A phenylalanine on a strand near the C-terminus, just past a loop carrying both positive and negative charge, is the most distinctive residue of this site. The target is a KTSC domain-containing protein from Sphingomonadaceae, or possibly one domain of it, and the binder is a nanobody.

Target sequence: MPSSVIRRFDYDERDQRLDIEFVSGNRYSYHQVPARIATALRAATSKGSFFNRRIRDHFAFTRREAD

Starting nanobody: QVQLVESGGGLVQAGGSLRLSCAVSGRISSNRAVGWFRQAPGKEREFVATIAGINDFGLYADSVKGRFTISRDTAKNMVFLQMNSLKIEDTALYYCAVEKSRYGALDTKAEEYEYWGQGTQVTVSS

Backbone model:
Amino acid sequence: MPSSVIRRFDYDERDQRLDIEFVSGNRYSYHQVPARIATALRAATSKGSFFNRRIRDHFAFTRREAD
Amino acid sequence: QVQLVESGGGLVQAGGSLRLSCAVSGRISSNRAVGWFRQAPGKEREFVATIAGINDFGLYADSVKGRFTISRDTAKNMVFLQMNSLKIEDTALYYCAVEKSRYGALDTKAEEYEYWGQGTQVTVSS
């Protein structure tokens, strides 16, 4: 299971893609994420808890390859 | 017990269209992706497209982007591959399969898939 501790994230509104890097170094792109979810993640007191409740298992994702 | 049966293959002229169907029998989590792979004679099996169960997001191989569309009918436990602008290079045996992961991961590697169908032949002629 990937760590739920988020190091950084970015949201691409045009593609509705939420890119998350966890402190483990794992990087994922979550697809078809509504803007309201990204906004709520940004505002969340515990971003890891928010991820586990609202993002994990709710949106399809791809693993990002290191460049 | 999960079984997959492909149908809709056949002979078609280059530039033509076909729609492949994948009937899934048995119970699988709606979160697991269903993907299409193909194998031409003398070549390794290659990824074509996969569709997420959660939000119907489709991921495509570069060679088919813009020409193929993957879709799902959850009520009928069916996954479809609409193939337009077919090329001779698309000639292959097409398989559907269920991704092993239940976490919404979309993978393009055949080893990450299980419950393979027997395949349906697509032959594109000039």

Numbering runs sequentially along each chain, with no antibody scheme. All structures and binding effects here are computed, not measured, and may be mistaken. The starting nanobody cannot be placed on the target with any confidence.

## Design 1: glutamine at 57

The first change is F to Q at position 57, in the binder's CDR2, where the phenylalanine has no contacts we can trust. Relative to the start, this makes the nanobody a poorer predicted binder. It still has no reliable placement, so contacts cannot explain the loss, and the phenylalanine stays.

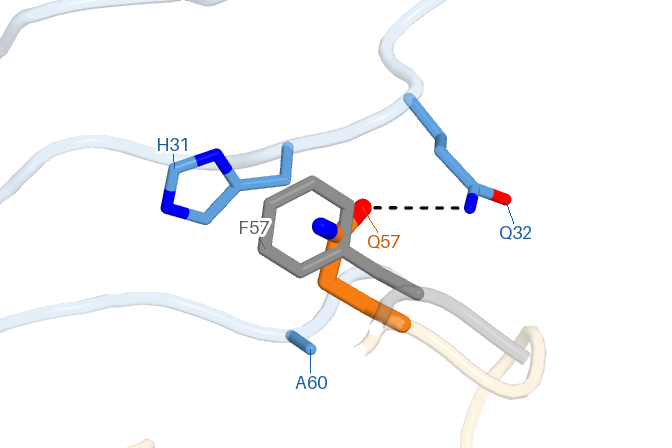
F to Q at binder position 57, with the old side chain in gray, the new one in orange, and target H31, Q32 and A60 in blue. Here and below, any dashes link polar atoms that lie close in one sampled model; the description keeps to bonds found in a majority of the models.

## Design 2: positions 57 and 112

This design combines F to Y at position 57 with E to R at position 112, in CDR3. Neither old residue has a defined partner. With the pair introduced, predicted affinity rises, and both are carried forward.

We now have an interface to look at. Binder Y57 lies against target H31, Q32 and A60 and hydrogen bonds to H31, plausibly a good use of a ring with a polar tip. Binder R112 sits near target R63, a pairing of like charges that offers no obvious benefit. Since the changes arrive together, neither can claim the gain.

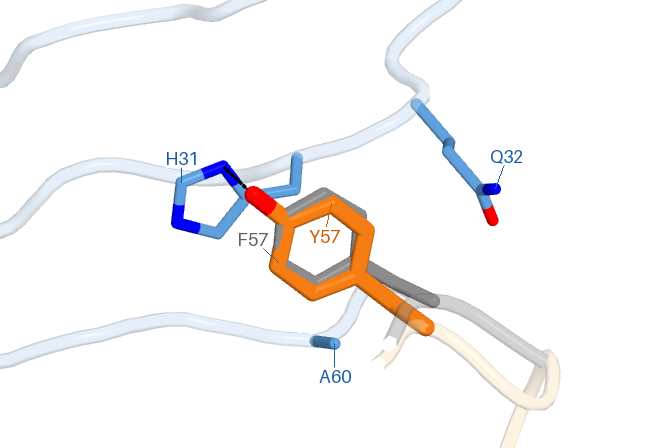
F to Y at binder position 57, with target H31, Q32 and A60.

## Design 3: positions 55, 59 and 104

Here the binder takes N to Y at position 55 and L to Q at position 59 in CDR2, plus G to L at position 104 in CDR3. Beforehand, N55 hydrogen bonds to target Q32, L59 grazes target T62, and G104 shares a main-chain hydrogen bond with target F61.

This design is predicted to bind more weakly than the best design so far, and is set aside. Its placement becomes uncertain. Leucine may crowd the backbone pairing at 104, but any of the changes could be responsible.

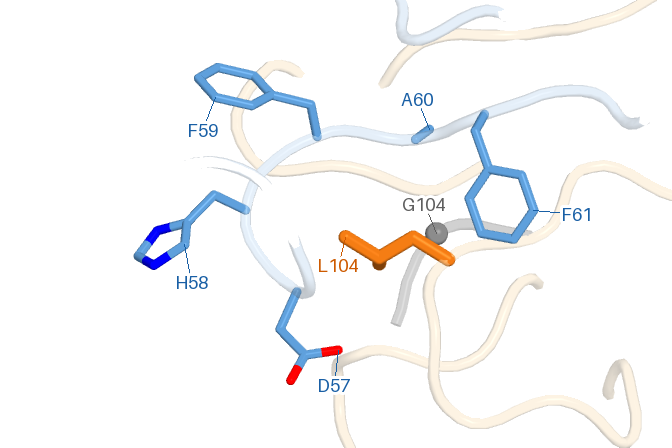
G to L at binder position 104, with target D57, H58, F59, A60 and F61.

## Design 4: threonine at 105

Next is A to T at position 105, where the CDR3 alanine rests against target F61. The change sharply decreases predicted affinity, so alanine stays. No dependable binding mode remains. My reading is that a methyl group fits beside the phenylalanine, whereas a branched, partly polar side chain does not.

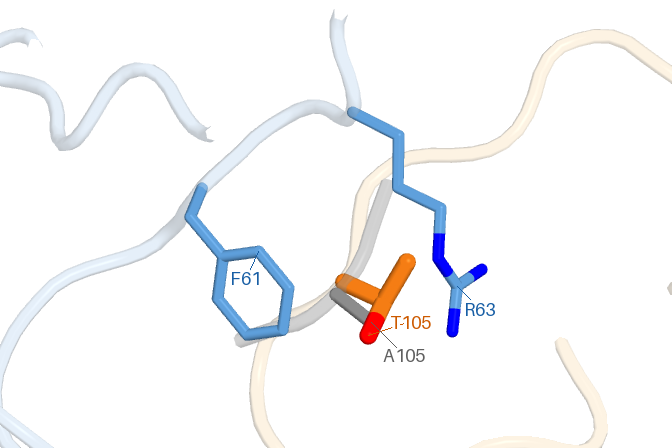
A to T at binder position 105, with target F61 and R63.

## Design 5: aspartate at 59

The change L to D at position 59 replaces the CDR2 leucine that just brushes target T62. Relative to the best design so far, it makes a poorer predicted binder and is dropped. The complex is no longer well defined. So light a contact hardly explains that, though it is worth noting that both designs with a polar residue here lose ground.

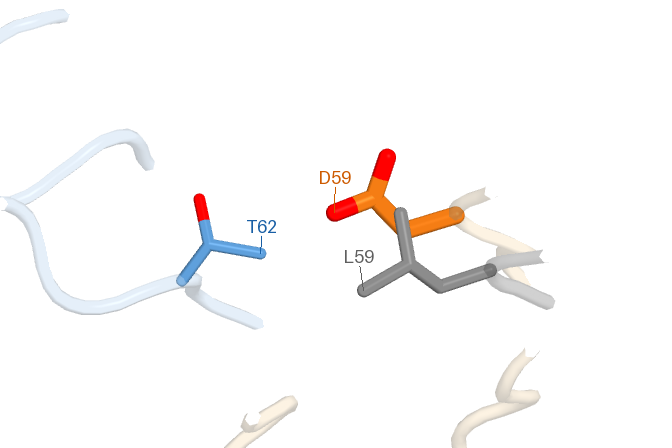
L to D at binder position 59, with target T62.

## Design 6: positions 54, 101 and 114

This design makes I to K at position 54 in CDR2, with S to N at position 101 and E to K at position 114 in CDR3. Binder I54 leans on target H58, S101 hydrogen bonds to target R63, and E114 has no lasting partner. With these introduced, modelled affinity rises, and all three are kept.

The new residues touch little: K54 skims target H58, N101 skims target F61 and R63, and K114 makes no consistent contact. Elsewhere, binder N31 gains a hydrogen bond to the backbone of target D57, and binder L106 settles against target A60. Binder N55 loses its bond to target Q32, and binder E99 its salt bridge to target R63. The loops seem to reseat, though we cannot say which change drives it.

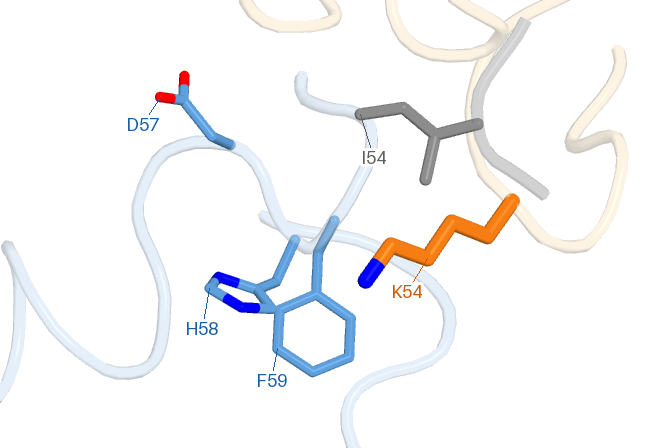
I to K at binder position 54, with target D57, H58 and F59.

## Design 7: glutamate at 104

Now G to E at position 104 comes alone, at the glycine whose backbone pairs with target F61. This design is expected to bind more weakly than the best design so far, and glycine stays. The binder again loses its defined position, as in the design with leucine here. Probably the close approach of the backbones leaves little room for a side chain, or needs glycine's conformational freedom.

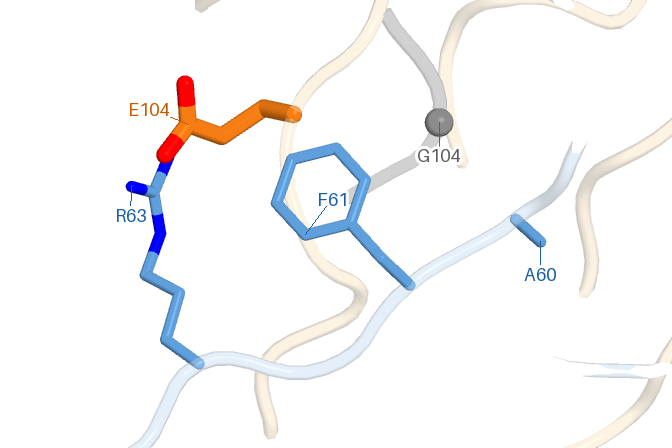
G to E at binder position 104, laid onto the earlier design's pose, with target A60, F61 and R63.

## Design 8: histidine at 103

One residue earlier in CDR3, Y to H at position 103 replaces a ring that lies against target D57. The change increases predicted affinity and is carried forward. Histidine keeps that packing and adds a hydrogen bond to the aspartate, while binder N31 also closes onto it. The smaller ring may let both residues sit more comfortably against this target loop.

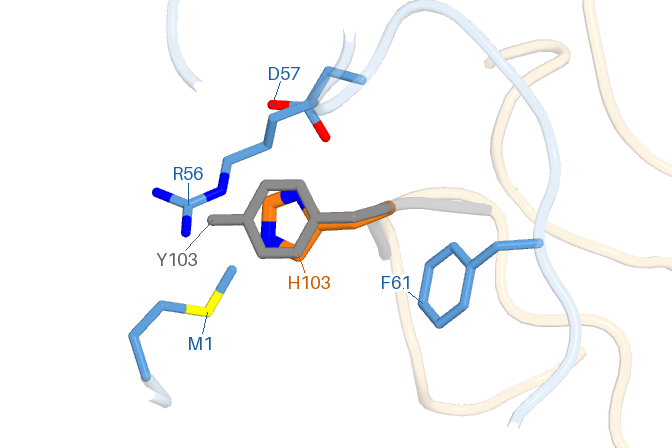
Y to H at binder position 103, with target M1, R56, D57 and F61.

## Design 9: arginine at 54

In CDR2, K to R at position 54 replaces a lysine in glancing contact with target H58. Relative to the best design so far, it makes a roughly equivalent predicted binder, and lysine is retained. Arginine does hydrogen bond to target H58, but that bond may do little more than replace one with water.

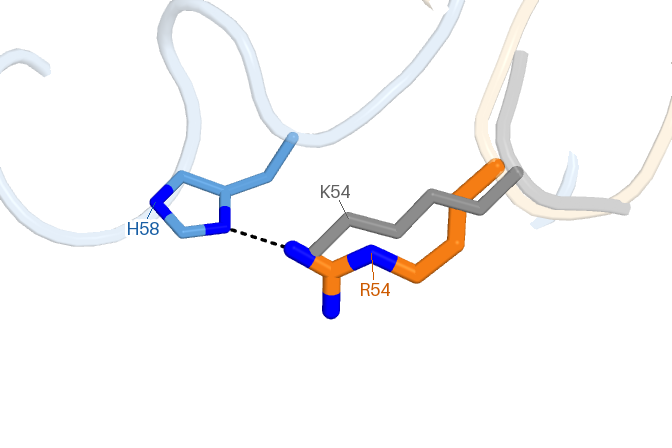
K to R at binder position 54, with target H58.

## Design 10: glycine at 56

The change D to G at position 56 removes a CDR2 side chain that only just reaches target Q32. With it introduced, computed affinity falls, so aspartate stays. Glycine keeps the same faint contact, while binder R112 stops packing against target R63. A more flexible loop might be the cause, but the local contacts do not settle it.

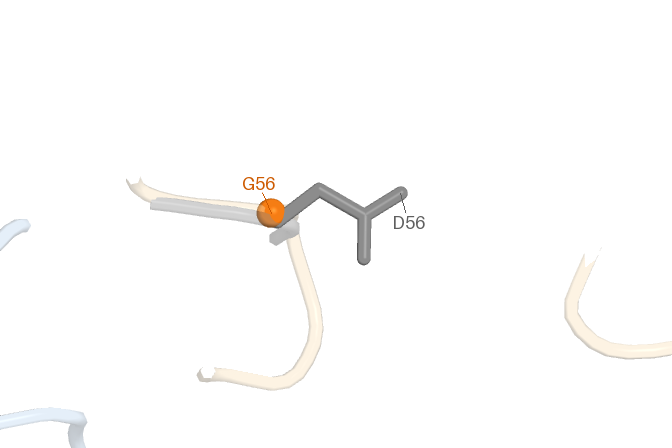
D to G at binder position 56, with no target residue near enough to draw.

## Design 11: asparagine at 99

Next comes E to N at position 99 in CDR3, where the glutamate has had no stable target contact since design 6. This design is predicted to bind more strongly than the best design so far and takes its place.

Asparagine has no steady partner on the target either. However, binder K54 gains a main-chain hydrogen bond with target H58, while binder N31 loses its bond to the backbone of target D57. The effect is presumably indirect, through loop shape or overall charge.

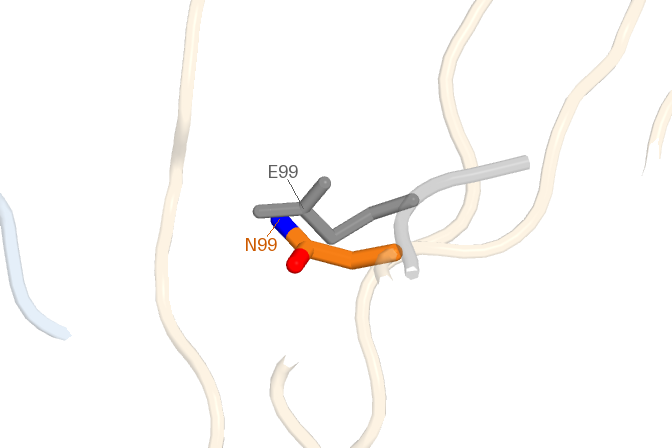
E to N at binder position 99, with no target residue near enough to draw.

## Design 12: leucine at 101

Here N to L at position 101 replaces a CDR3 asparagine that lightly touches target F61 and R63. The change greatly decreases predicted affinity and is discarded. Leucine only grazes target R63, and binder K54 gains a hydrogen bond to target H58. These contacts do not account for so large a loss. Serine and asparagine are both small and polar, so perhaps a larger, greasy side chain upsets the loop.

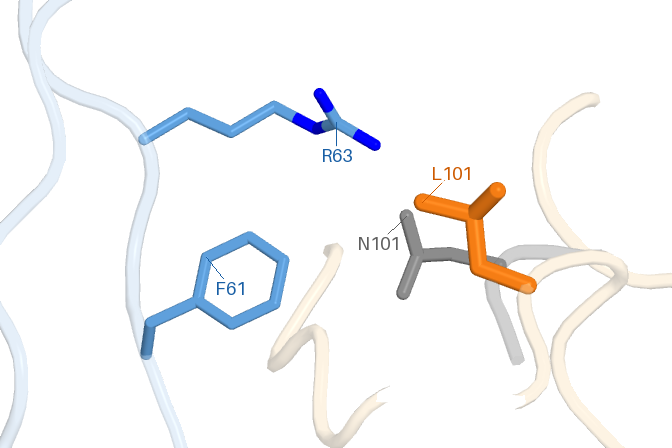
N to L at binder position 101, with target F61 and R63.

## Design 13: arginine at 54, with N99

The change K to R at position 54 returns, now that the lysine's backbone pairs with target H58. Relative to the best design so far, it again gives about the same predicted binding, and lysine stays. Arginine preserves the pairing, rests against target H58 and hydrogen bonds to the backbone of target D57. Either long, basic side chain apparently serves, and extra contacts need not mean a better design.

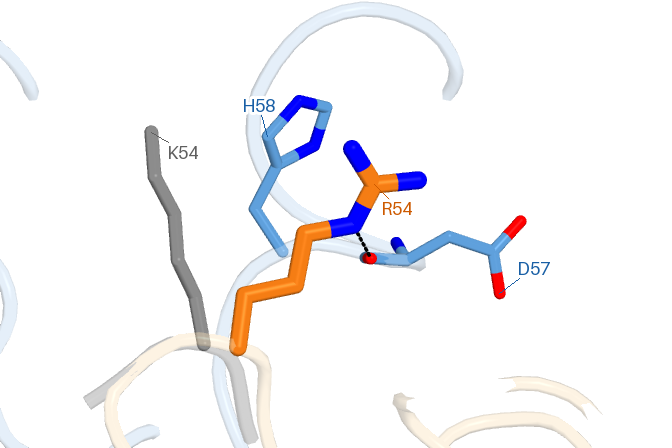
K to R at binder position 54, with target D57 and H58.

## Design 14: phenylalanine at 103

This design makes H to F at position 103. By now the histidine touches target M1 and hydrogen bonds to target R56 and D57. With phenylalanine introduced, predicted affinity rises, and the change is kept.

The new ring gives up those hydrogen bonds and lies against target R56 and D57. CDR1 takes over the polar work: binder S29 and N31 both bond to target D57, and N31 also bonds to the backbone of target R56. The likely advantage is a division of labor, with the ring covering the loop while its neighbors satisfy the aspartate.

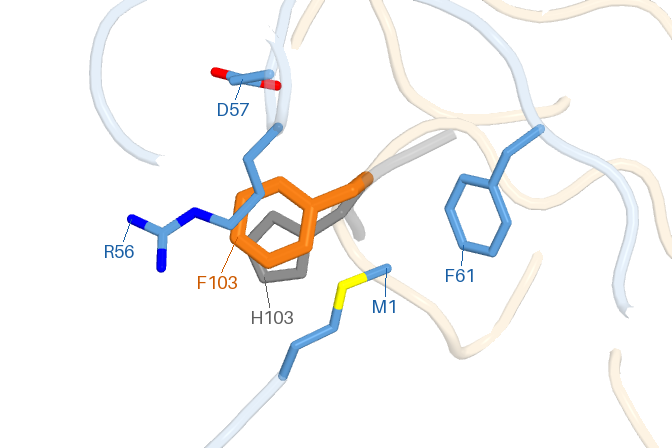
H to F at binder position 103, with target M1, R56, D57 and F61.

## Design 15: lysine at 103

The change F to K at position 103 swaps the ring covering target R56 and D57 for a flexible, positive side chain. This design is predicted to bind far more weakly than the best design so far, so phenylalanine stays.

Lysine contacts target D57 and forms a salt bridge with it, but no longer packs against target R56. The CDR1 hydrogen bonds just gained all disappear. Instead, binder N31 bonds to the backbone of target D57, and the backbone of binder N55 to target Q32. The salt bridge seems poor compensation for the ring and its surrounding network.

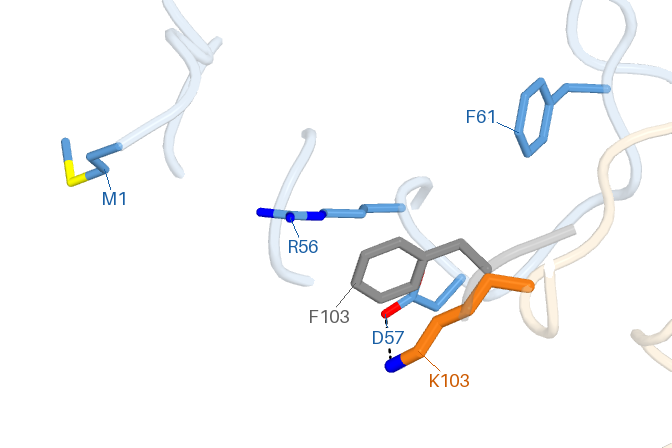
F to K at binder position 103, with target M1, R56, D57 and F61.

## Design 16: tyrosine at 103

With F to Y at position 103, the ring against target R56 and D57 reverts to the starting residue. The change leaves predicted affinity essentially unaltered, and phenylalanine is retained. Tyrosine packs against the same residues and adds a hydrogen bond to target R56, which suggests the ring matters more than the hydroxyl.

Notice that histidine beats tyrosine earlier, yet tyrosine now matches the residue that beats histidine. The intervening change at binder position 99 may have shifted the preference, or the comparisons may simply be imprecise.

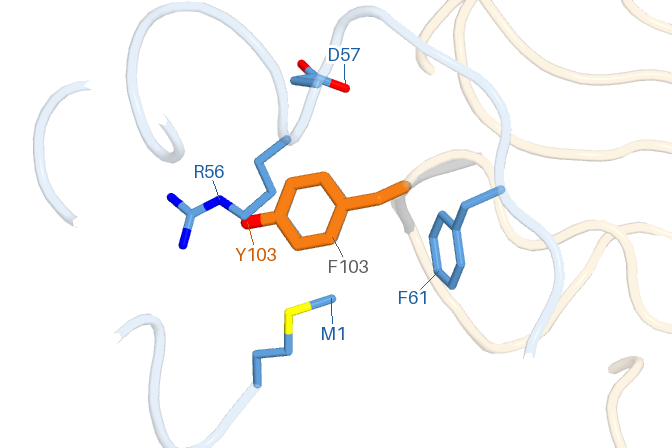
F to Y at binder position 103, with target M1, R56, D57 and F61.

## The resulting binder and what the target wants

The best design overall is design 14, which has a confidently modelled interface and is predicted to bind far better than the start. It differs from the start in carrying K54, Y57, N99, N101, F103, R112 and K114.

Final sequence: QVQLVESGGGLVQAGGSLRLSCAVSGRISSNRAVGWFRQAPGKEREFVATIAGKNDYGLYADSVKGRFTISRDTAKNMVFLQMNSLKIEDTALYYCAVNKNRFGALDTKAERYKYWGQGTQVTVSS

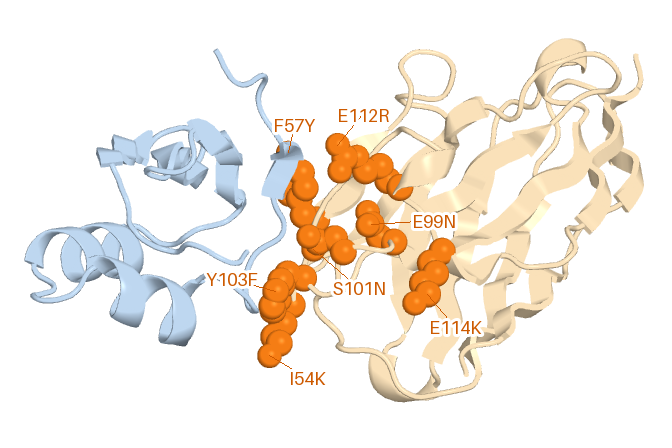
The whole final complex, with the target in pale blue, the binder in pale orange, and side chains that differ from the start as orange spheres.

The predictions favor a CDR3 that runs alongside the target's strand. Binder G104 and L106 pair through their backbones with target F61, A105 fits against that residue, and L106 covers target A60 to T62. Binder D107 forms a salt bridge with target R63, which binder R112 also touches despite its like charge. Positions 106 and 107 are never varied, so their importance rests on the modelled structure alone.

At the target's loop, the predictions favor phenylalanine or tyrosine at binder position 103, with the small, polar S29 and N31 of CDR1 bonding to target D57. Lysine or arginine serves at binder position 54, whose backbone pairs with target H58. Binder Y57 covers target H31, Q32 and A60, though its benefit is never isolated. Among the binder's supporting residues, asparagine is preferred to glutamate at 99, and a small polar residue appears to suit 101.

The changes to avoid most are threonine at binder position 105, leucine at 101 and lysine at 103. The predictions also disfavor a large side chain at 104, aspartate at 59 and glycine at 56. Overall, they favor close backbone pairing and aromatic packing, and an added hydrogen bond or salt bridge does not by itself promise a gain.